The target is a HAD-IA family hydrolase from Pseudomonadota. The site comprises its C-terminal strand and tail and the helices beside them.

Target sequence: MKAILVDLDGTLTDTHAANLAAYKAAIDETGVVYDRPLLERYVGRLAWKPMLANVLPDLDESRHFAIAQRKREIYAGLLDMVAVNDVLVSFLRMHQGKVPIALVTSASRGSVEPLLRAKALDDVFSLVITSDDVERQKPDPEPYARAALSLGVAAADCVVLEDSDVGAAAAKAFGAQVWRVEWINAG

Starting minibinder, 66 residues: MKLKAKFFDNGFKIYDDDPGESRVLLVKAKRKDLPEVKKEYEEIKKNSKENPIEKIKEWLKKRFGI

Predicted complex (target, then binder):
Amino acid sequence: MKAILVDLDGTLTDTHAANLAAYKAAIDETGVVYDRPLLERYVGRLAWKPMLANVLPDLDESRHFAIAQRKREIYAGLLDMVAVNDVLVSFLRMHQGKVPIALVTSASRGSVEPLLRAKALDDVFSLVITSDDVERQKPDPEPYARAALSLGVAAADCVVLEDSDVGAAAAKAFGAQVWRVEWINAG
Amino acid sequence: MKLKAKFFDNGFKIYDDDPGESRVLLVKAKRKDLPEVKKEYEEIKKNSKENPIEKIKEWLKKRFGI
Repeated sequence: MKAILVDLDGTLTDTHAANLAAYKAAIDETGVVYDRPLLERYVGRLAWKPMLANVLPDLDESRHFAIAQRKREIYAGLLDMVAVNDVLVSFLRMHQGKVPIALVTSASRGSVEPLLRAKALDDVFSLVITSDDVERQKPDPEPYARAALSLGVAAADCVVLEDSDVGAAAAKAFGAQVWRVEWINAG
Repeated sequence: MKLKAKFFDNGFKIYDDDPGESRVLLVKAKRKDLPEVKKEYEEIKKNSKENPIEKIKEWLKKRFGI
């Protein structure tokens, strides 16, 4: 193992409730009727552009961008809803300075950076790859391949920490060892 | 499949050592509980030929009332 590549949503943090609440609030402000179950299905599974294109197909890209921007503003006020996987943080900090650690997420940079700062995690990662840095999202291997290229490491020397089928598929297609993470809070 | 464990001040990690894709349980627990949890884990590991992660999850849920 010469690098650790870590997923955000469901792996390092539990952001689903906060992200969903922020999107609901942002869309509700517009008065546009939308498929709420479809939003719930796609939040945390798709990057915001394809997600909003599916949930709000009758709105153009400029309106999707405005909703995404408004969601980020609202989300910044909901960060107390986000739980951090403290045991995973302890594991990552034990490896700091020994191997490079990258965050690789389908979330936007505008959502990720405030979260890392609020949770005092901005010093954990030597590299952060967001949806803004890639052309193709998970399950495509590009996000993980981009991280490995930037770190100067081979895929076979990487361990990827993922919680989801979509993310694990990306990591397998990239050619890394995959740690499929399950998170238990016993108090 | 062979389970391994690593203990921290705020919890523990239990994982299999599978080439390609490993399952990893990250368990948050109070520091005061960790010595007894470690002892219980070692007994479970010692008394079973195979300990799939599902059996460990069942033990943890019972141990912590989850």

The binder's third strand pairs with the target's backbone from Val178 to Ala186, while its first strand lies against target Val87, Phe91 and Met94. All structures and outcomes here are computed predictions, not measurements. Every swap is made in the binder.

## Round 1: Gly20Met and Glu21Asp

Q: Is the Gly20Met, Glu21Asp variant predicted to bind more tightly than the starting design?

A: No; predicted binding is weaker. Originally, loop residue Gly20 makes backbone hydrogen bonds with target Gln177 and Val178, and third-strand Glu21 forms salt bridges with target Lys172 and Arg180. The variant cannot be placed reliably, so contacts offer no explanation.

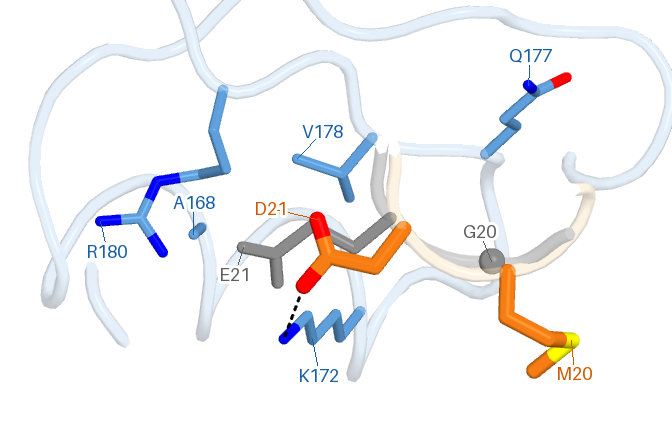
Gly20Met and Glu21Asp near target Lys172, Gln177, Val178 and Arg180, with old side chains gray, new ones orange and target residues blue. In every panel, a dashed line is a polar contact in that particular model; the description keeps to bonds found in a majority of the models.

## Round 2: Lys13Ala and Phe64Val

Q: Is Lys13Ala with Phe64Val predicted to be beneficial, detrimental or neutral?

A: Strongly beneficial; this becomes the running best. On the second strand, Lys13 grazes target Phe91 and Trp179, whereas alanine just reaches target Val87. On the second helix, Val64 gives up phenylalanine's contact with target Ala186. Removing a charge beside a hydrophobic surface may help, though neither swap is tested alone.

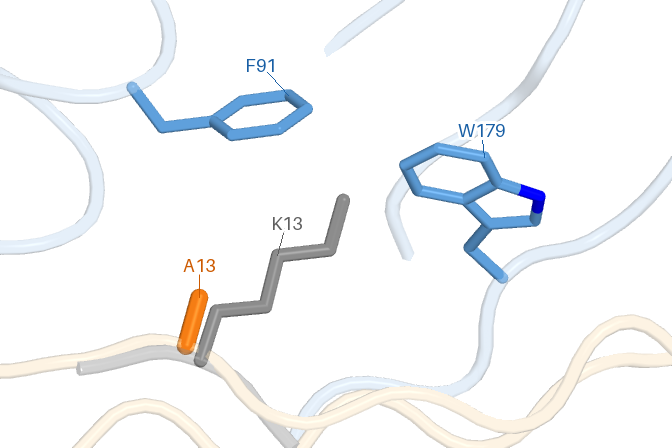
Lys13Ala beside target Phe91 and Trp179.

## Round 3: Glu21Val and Lys30Leu

Q: Would the Glu21Val, Lys30Leu variant bind less well than the running best?

A: Yes, less well, by prediction. Val21 touches target Val178 and Arg180 but cannot form glutamate's salt bridges. Loop position 30 meets target Gly187 with either side chain. Either swap could be responsible.

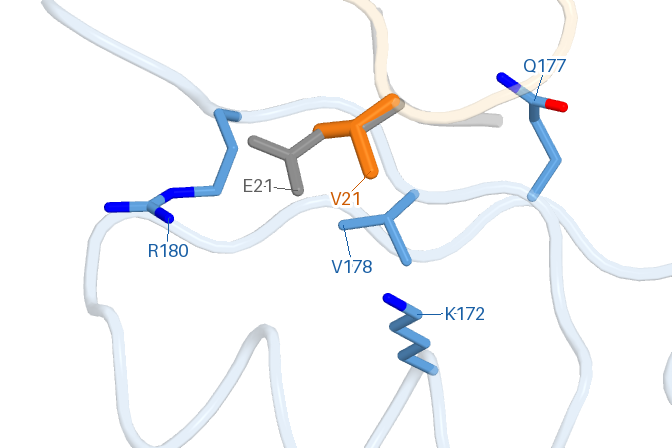
Glu21Val with target Lys172, Val178 and Arg180.

## Round 4: Glu21Ile and Leu25Tyr

Q: Would Glu21Ile with Leu25Tyr be preferred for engaging the target?

A: No, the running best is predicted to bind better. Ile21 loses the salt bridges and only brushes target Val178. On the third strand, Tyr25 keeps leucine's contacts with target Glu182 and Ile184, but binder Lys28 loses its backbone bond to target Ala186. The larger ring may disturb the strand pairing.

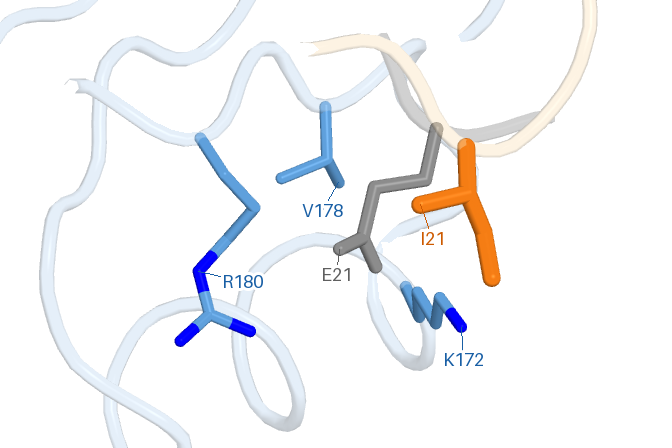
Glu21Ile near target Lys172, Val178 and Arg180.

## Round 5: Leu26Val and Lys28His

Q: I'm considering ordering Leu26Val with Lys28His. Does it bind better or worse than the running best?

A: Worse; predicted binding drops. Both sit on the third strand. The shorter Val26 no longer reaches target Leu88, and His28 trades a salt bridge with target Asp86 for a hydrogen bond to target Asn85 and wider packing. Binder Asn10 also loses its hydrogen bonds to target Asp86 and Ser90. These losses may outweigh the new contacts.

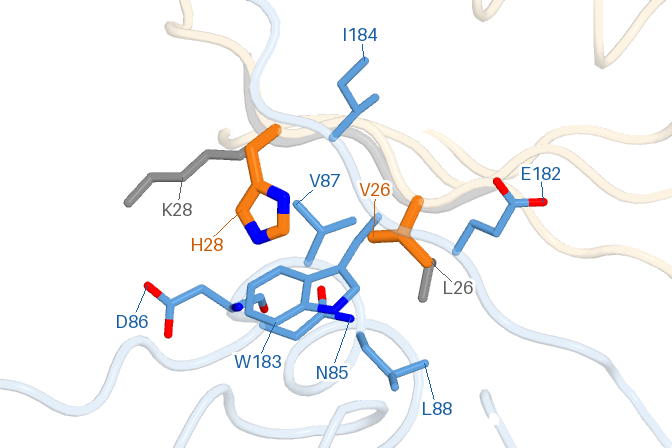
Leu26Val and Lys28His with target Asn85, Asp86, Val87 and Leu88.

## Round 6: Leu26Phe

Q: Can I order Leu26Phe without worrying about losing binding?

A: Yes, binding is predicted to improve, and the swap is carried forward. Phe26 keeps leucine's contacts with target Val87, Leu88 and Trp183 and adds target Phe91 and Val181. The ring probably fills this hydrophobic pocket more completely, outweighing a lost backbone bond between binder Lys28 and target Ala186.

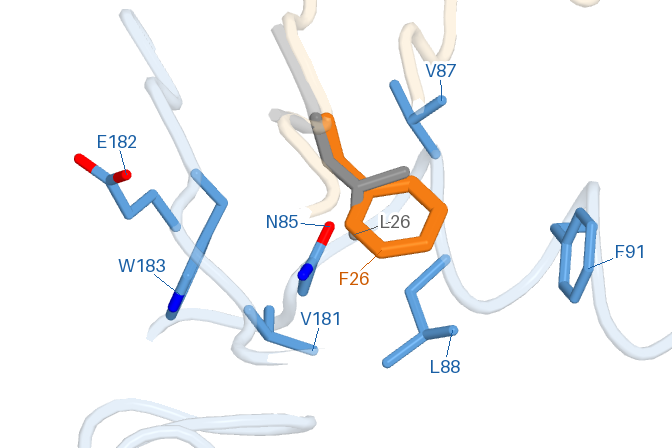
Leu26Phe among target Val87, Leu88, Phe91, Val181 and Trp183.

## Round 7: Val27Glu

Q: Does the Val27Glu variant bind more tightly than the running best?

A: No; modelled binding is weaker. Like valine, Glu27 rests against target Ile184, and it adds a hydrogen bond to that residue's backbone. However, its strand neighbors Val24, Leu25 and Phe26 lose contact with target Val181, Ile184 and Trp183, respectively. Valine's preference for strands may help hold this segment in place.

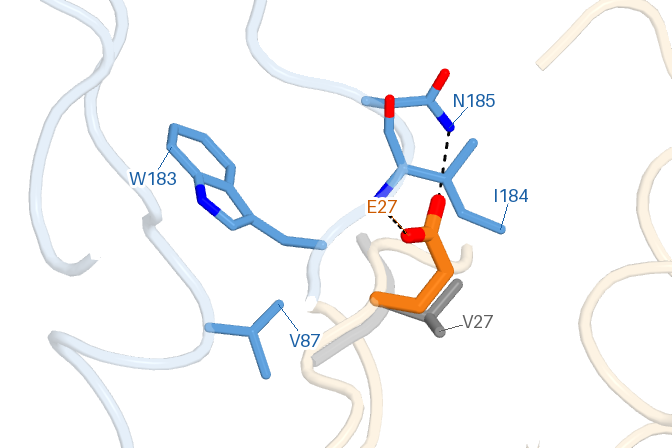
Val27Glu near target Trp183, Ile184 and Asn185.

## Round 8: Glu21Ile and Leu25Phe

Q: Which label fits Glu21Ile with Leu25Phe: beneficial, detrimental or neutral?

A: Detrimental, in the prediction. Ile21 gives up the salt bridge to target Arg180, and Phe25 keeps target Glu182 but loses target Ile184. Binder Lys28 also parts from target Asp86 and Asn185. As in round 4, a ring at position 25 may unsettle the strand.

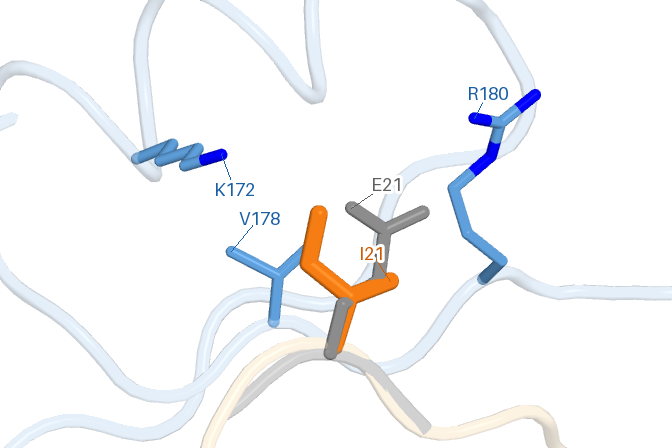
Glu21Ile beside target Lys172, Val178 and Arg180.

## Round 9: Gly20Ile and Phe26Ser

Q: Would the Gly20Ile, Phe26Ser variant bind less well than the running best?

A: Yes, it is expected to bind less well. Ile20 gains a backbone bond to target Val178, where glycine has no stable contact. Ser26 hydrogen-bonds to target Asn85 but, of the ring's packing partners, retains only target Val87. Emptying the pocket is the likely cost.

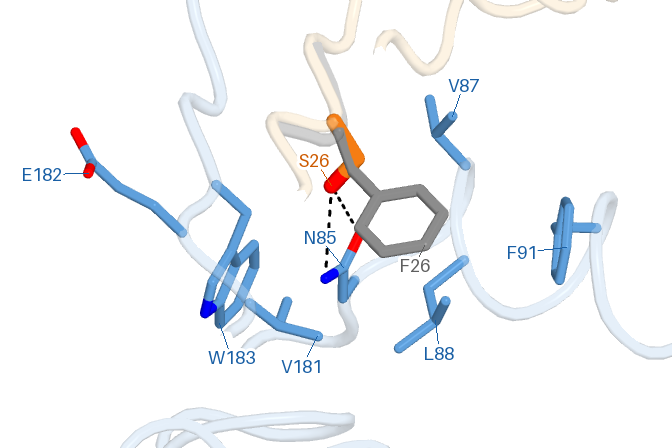
Phe26Ser with target Asn85, Val87, Leu88 and Phe91.

## Round 10: Leu25Phe and Phe26Asn

Q: Would Leu25Phe with Phe26Asn be preferred over the running best?

A: No, the running best has far better predicted binding. Asn26 keeps its backbone bonds and hydrogen-bonds to target Asn85, but loses target Leu88, Phe91 and Val181. Phe25 again loses target Ile184. A polar residue in the pocket and a bulky neighbor may both contribute.

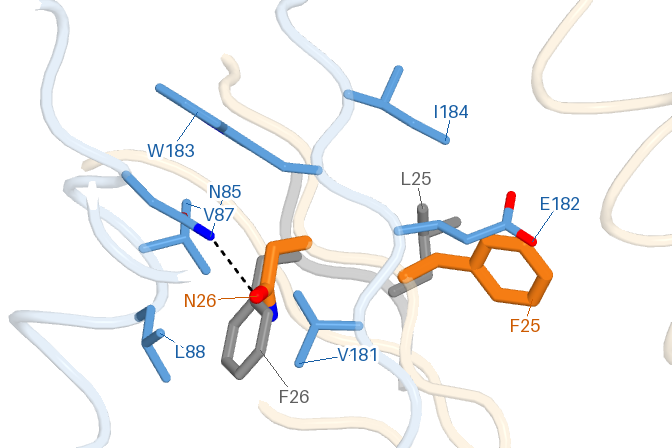
Leu25Phe and Phe26Asn near target Asn85, Leu88, Val181, Glu182 and Ile184.

## Round 11: Glu21Ile and Arg23Pro

Q: If I order Glu21Ile with Arg23Pro, should I expect better or worse binding?

A: Neither; predicted binding is about the same, and the running best stays. These third-strand swaps remove salt bridges to target Arg180 and Glu182, while the binder gains contacts with target Ala186 and Gly187. The bridges seem dispensable here, which casts suspicion on position 25 in rounds 4 and 8.

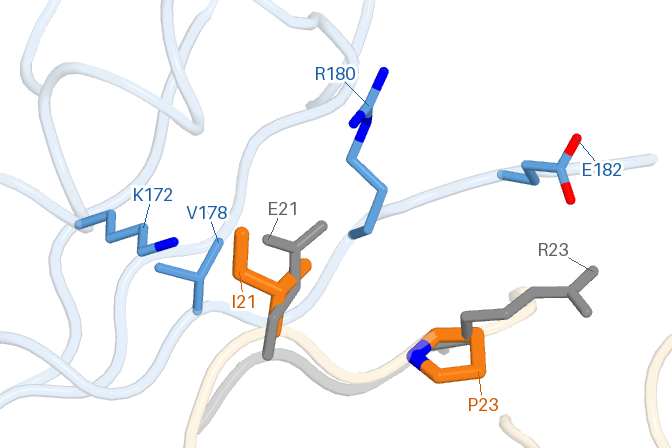
Glu21Ile and Arg23Pro with target Val178, Arg180 and Glu182.

## Round 12: Phe12Ala and Val24Ala

Q: Can I order Phe12Ala with Val24Ala without sacrificing binding?

A: Yes, binding is expected to improve, and both swaps join the running best. Second-strand position 12 only skims target Val87 before and after. Third-strand Ala24 loses target Val181 but keeps its backbone bonds and its contact with target Trp179. Binder Lys28 regains its backbone bond to target Ala186. Smaller side chains may let the strands settle together, though neither swap can be credited alone.

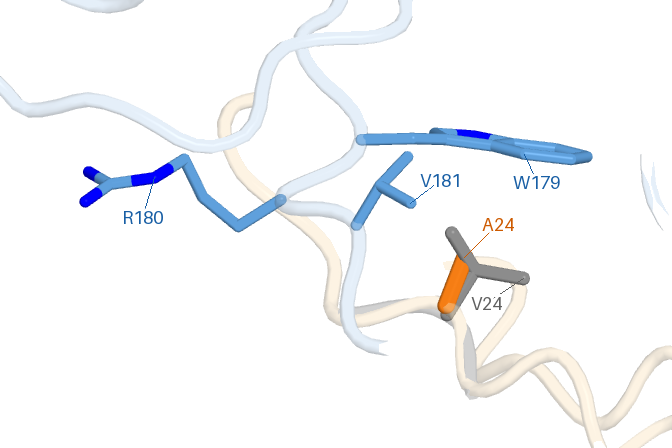
Val24Ala beside target Trp179, Arg180 and Val181.

## Round 13: Glu21Gln and Ala24Asp

Q: Does the Glu21Gln, Ala24Asp variant bind more tightly than the running best?

A: No; computed binding is much weaker. Gln21 loses the salt bridges to target Lys172 and Arg180, and binder Arg23 loses its bridge to target Glu182. Asp24 keeps alanine's contacts but puts a charge against target Trp179. Shielding that carboxylate from water is plausibly the larger penalty.

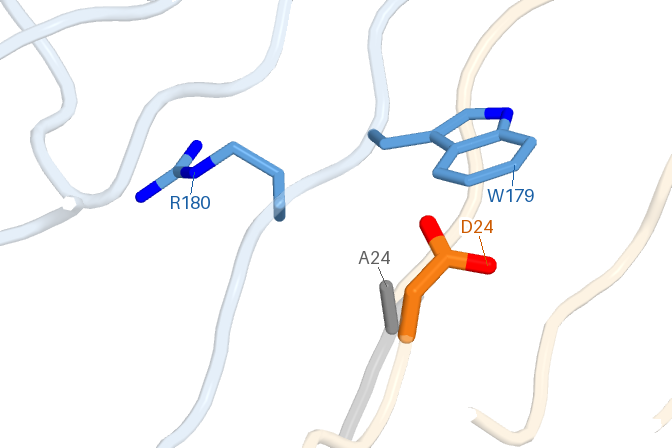
Ala24Asp near target Trp179 and Arg180.

## Round 14: Glu21Gly

Q: Is Glu21Gly beneficial, detrimental or neutral?

A: Neutral, by prediction, so Glu21 stays. Glycine loses the salt bridges to target Lys172 and Arg180, while binder Asp17 and Ser22 gain hydrogen bonds to target Gln177. Exposed salt bridges often add little because water competes for the charges; the new bonds may also compensate.

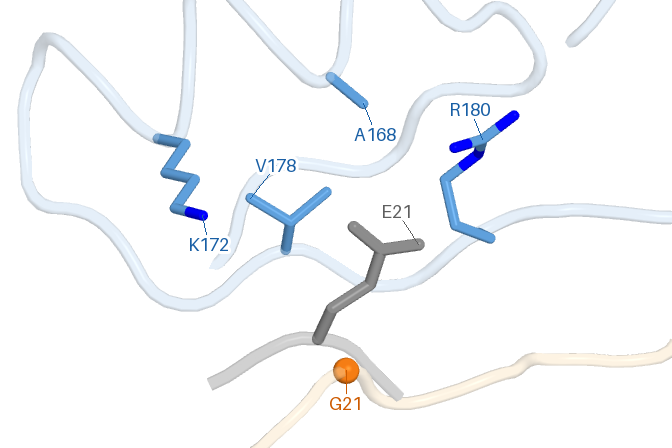
Glu21Gly with target Lys172, Val178 and Arg180.

## Round 15: Lys30Gln

Q: Would the Lys30Gln variant bind less well than the running best?

A: No, it is predicted to bind about as well, and Lys30 stays. Both side chains rest against target Gly187, suggesting that this loop contact needs no positive charge.

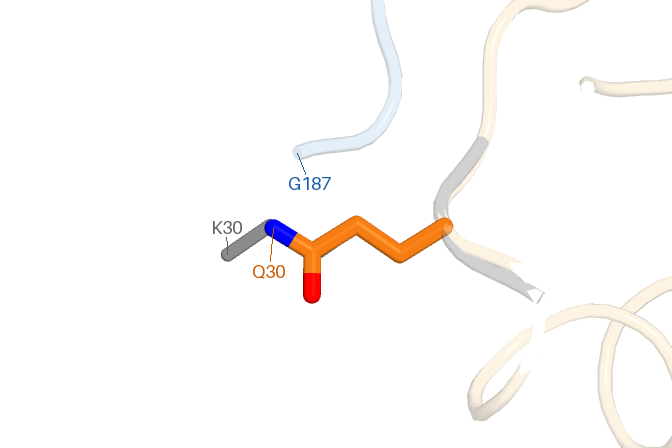
Lys30Gln beside target Gly187.

## Round 16: Lys6Tyr and Val64Phe

Q: Would Lys6Tyr with Val64Phe be preferred for engaging the target?

A: Yes, it is predicted to bind better, and both swaps are kept. On the first strand, Lys6 touches only target Met94, whereas tyrosine also covers target Phe91 and His95. Phe64 restores the contact with target Ala186. Either gain in packing may offset the lost salt bridge between binder Lys28 and target Asp86.

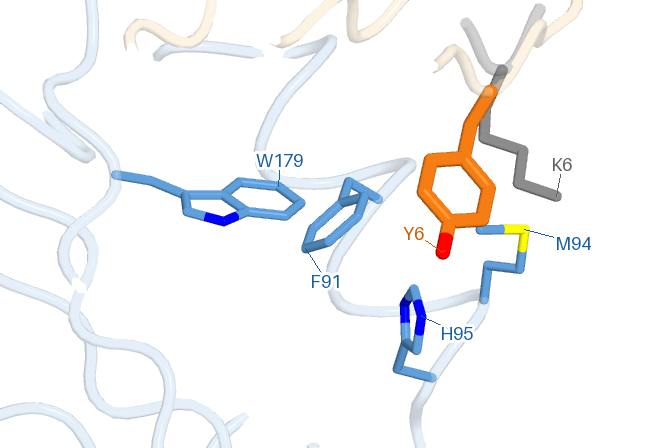
Lys6Tyr near target Phe91, Met94 and His95.

## The overall best

The round 16 design ranks far above the start, with a confidently predicted interface. It carries Lys6Tyr, Phe12Ala, Lys13Ala, Val24Ala and Leu26Phe; position 64 is back to phenylalanine.

Final sequence: MKLKAYFFDNGAAIYDDDPGESRALFVKAKRKDLPEVKKEYEEIKKNSKENPIEKIKEWLKKRFGI

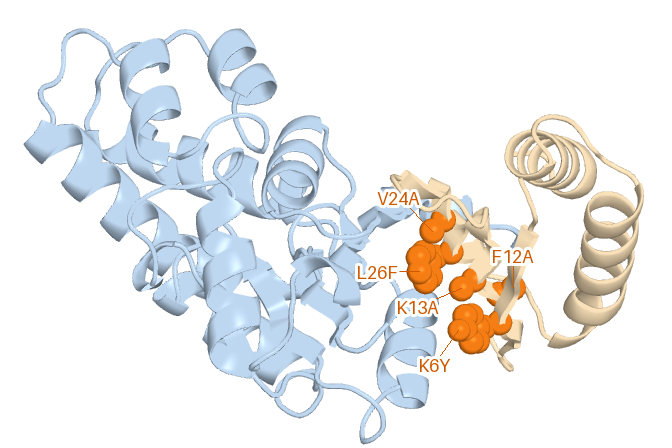
The final complex, with the target pale blue, the binder pale orange and side chains that differ from the start as orange spheres.

## What this target wants

The predictions favor a binder strand, residues 22 to 28, paired with the target's C-terminal backbone and supported by hydrophobic packing. The clearest preferences are binder Phe26, in the pocket of target Val87, Leu88, Phe91 and Val181, and valine over glutamate at binder position 27. Binder Phe8 and Asn10 also contact the target helix but are never varied.

Paired swaps suggest, less certainly, that the binder does well with alanine at 12, 13 and 24, leucine at 25, and aromatic rings at 6 and perhaps 64. The charges at binder positions 21, 23 and 30 appear optional, although several variants altered at 21 rank lower.

The predictions argue against small or polar residues at binder position 26, acidic ones at 24 or 27, and rings at 25. Here, a new hydrogen bond does not appear to repay lost hydrophobic packing.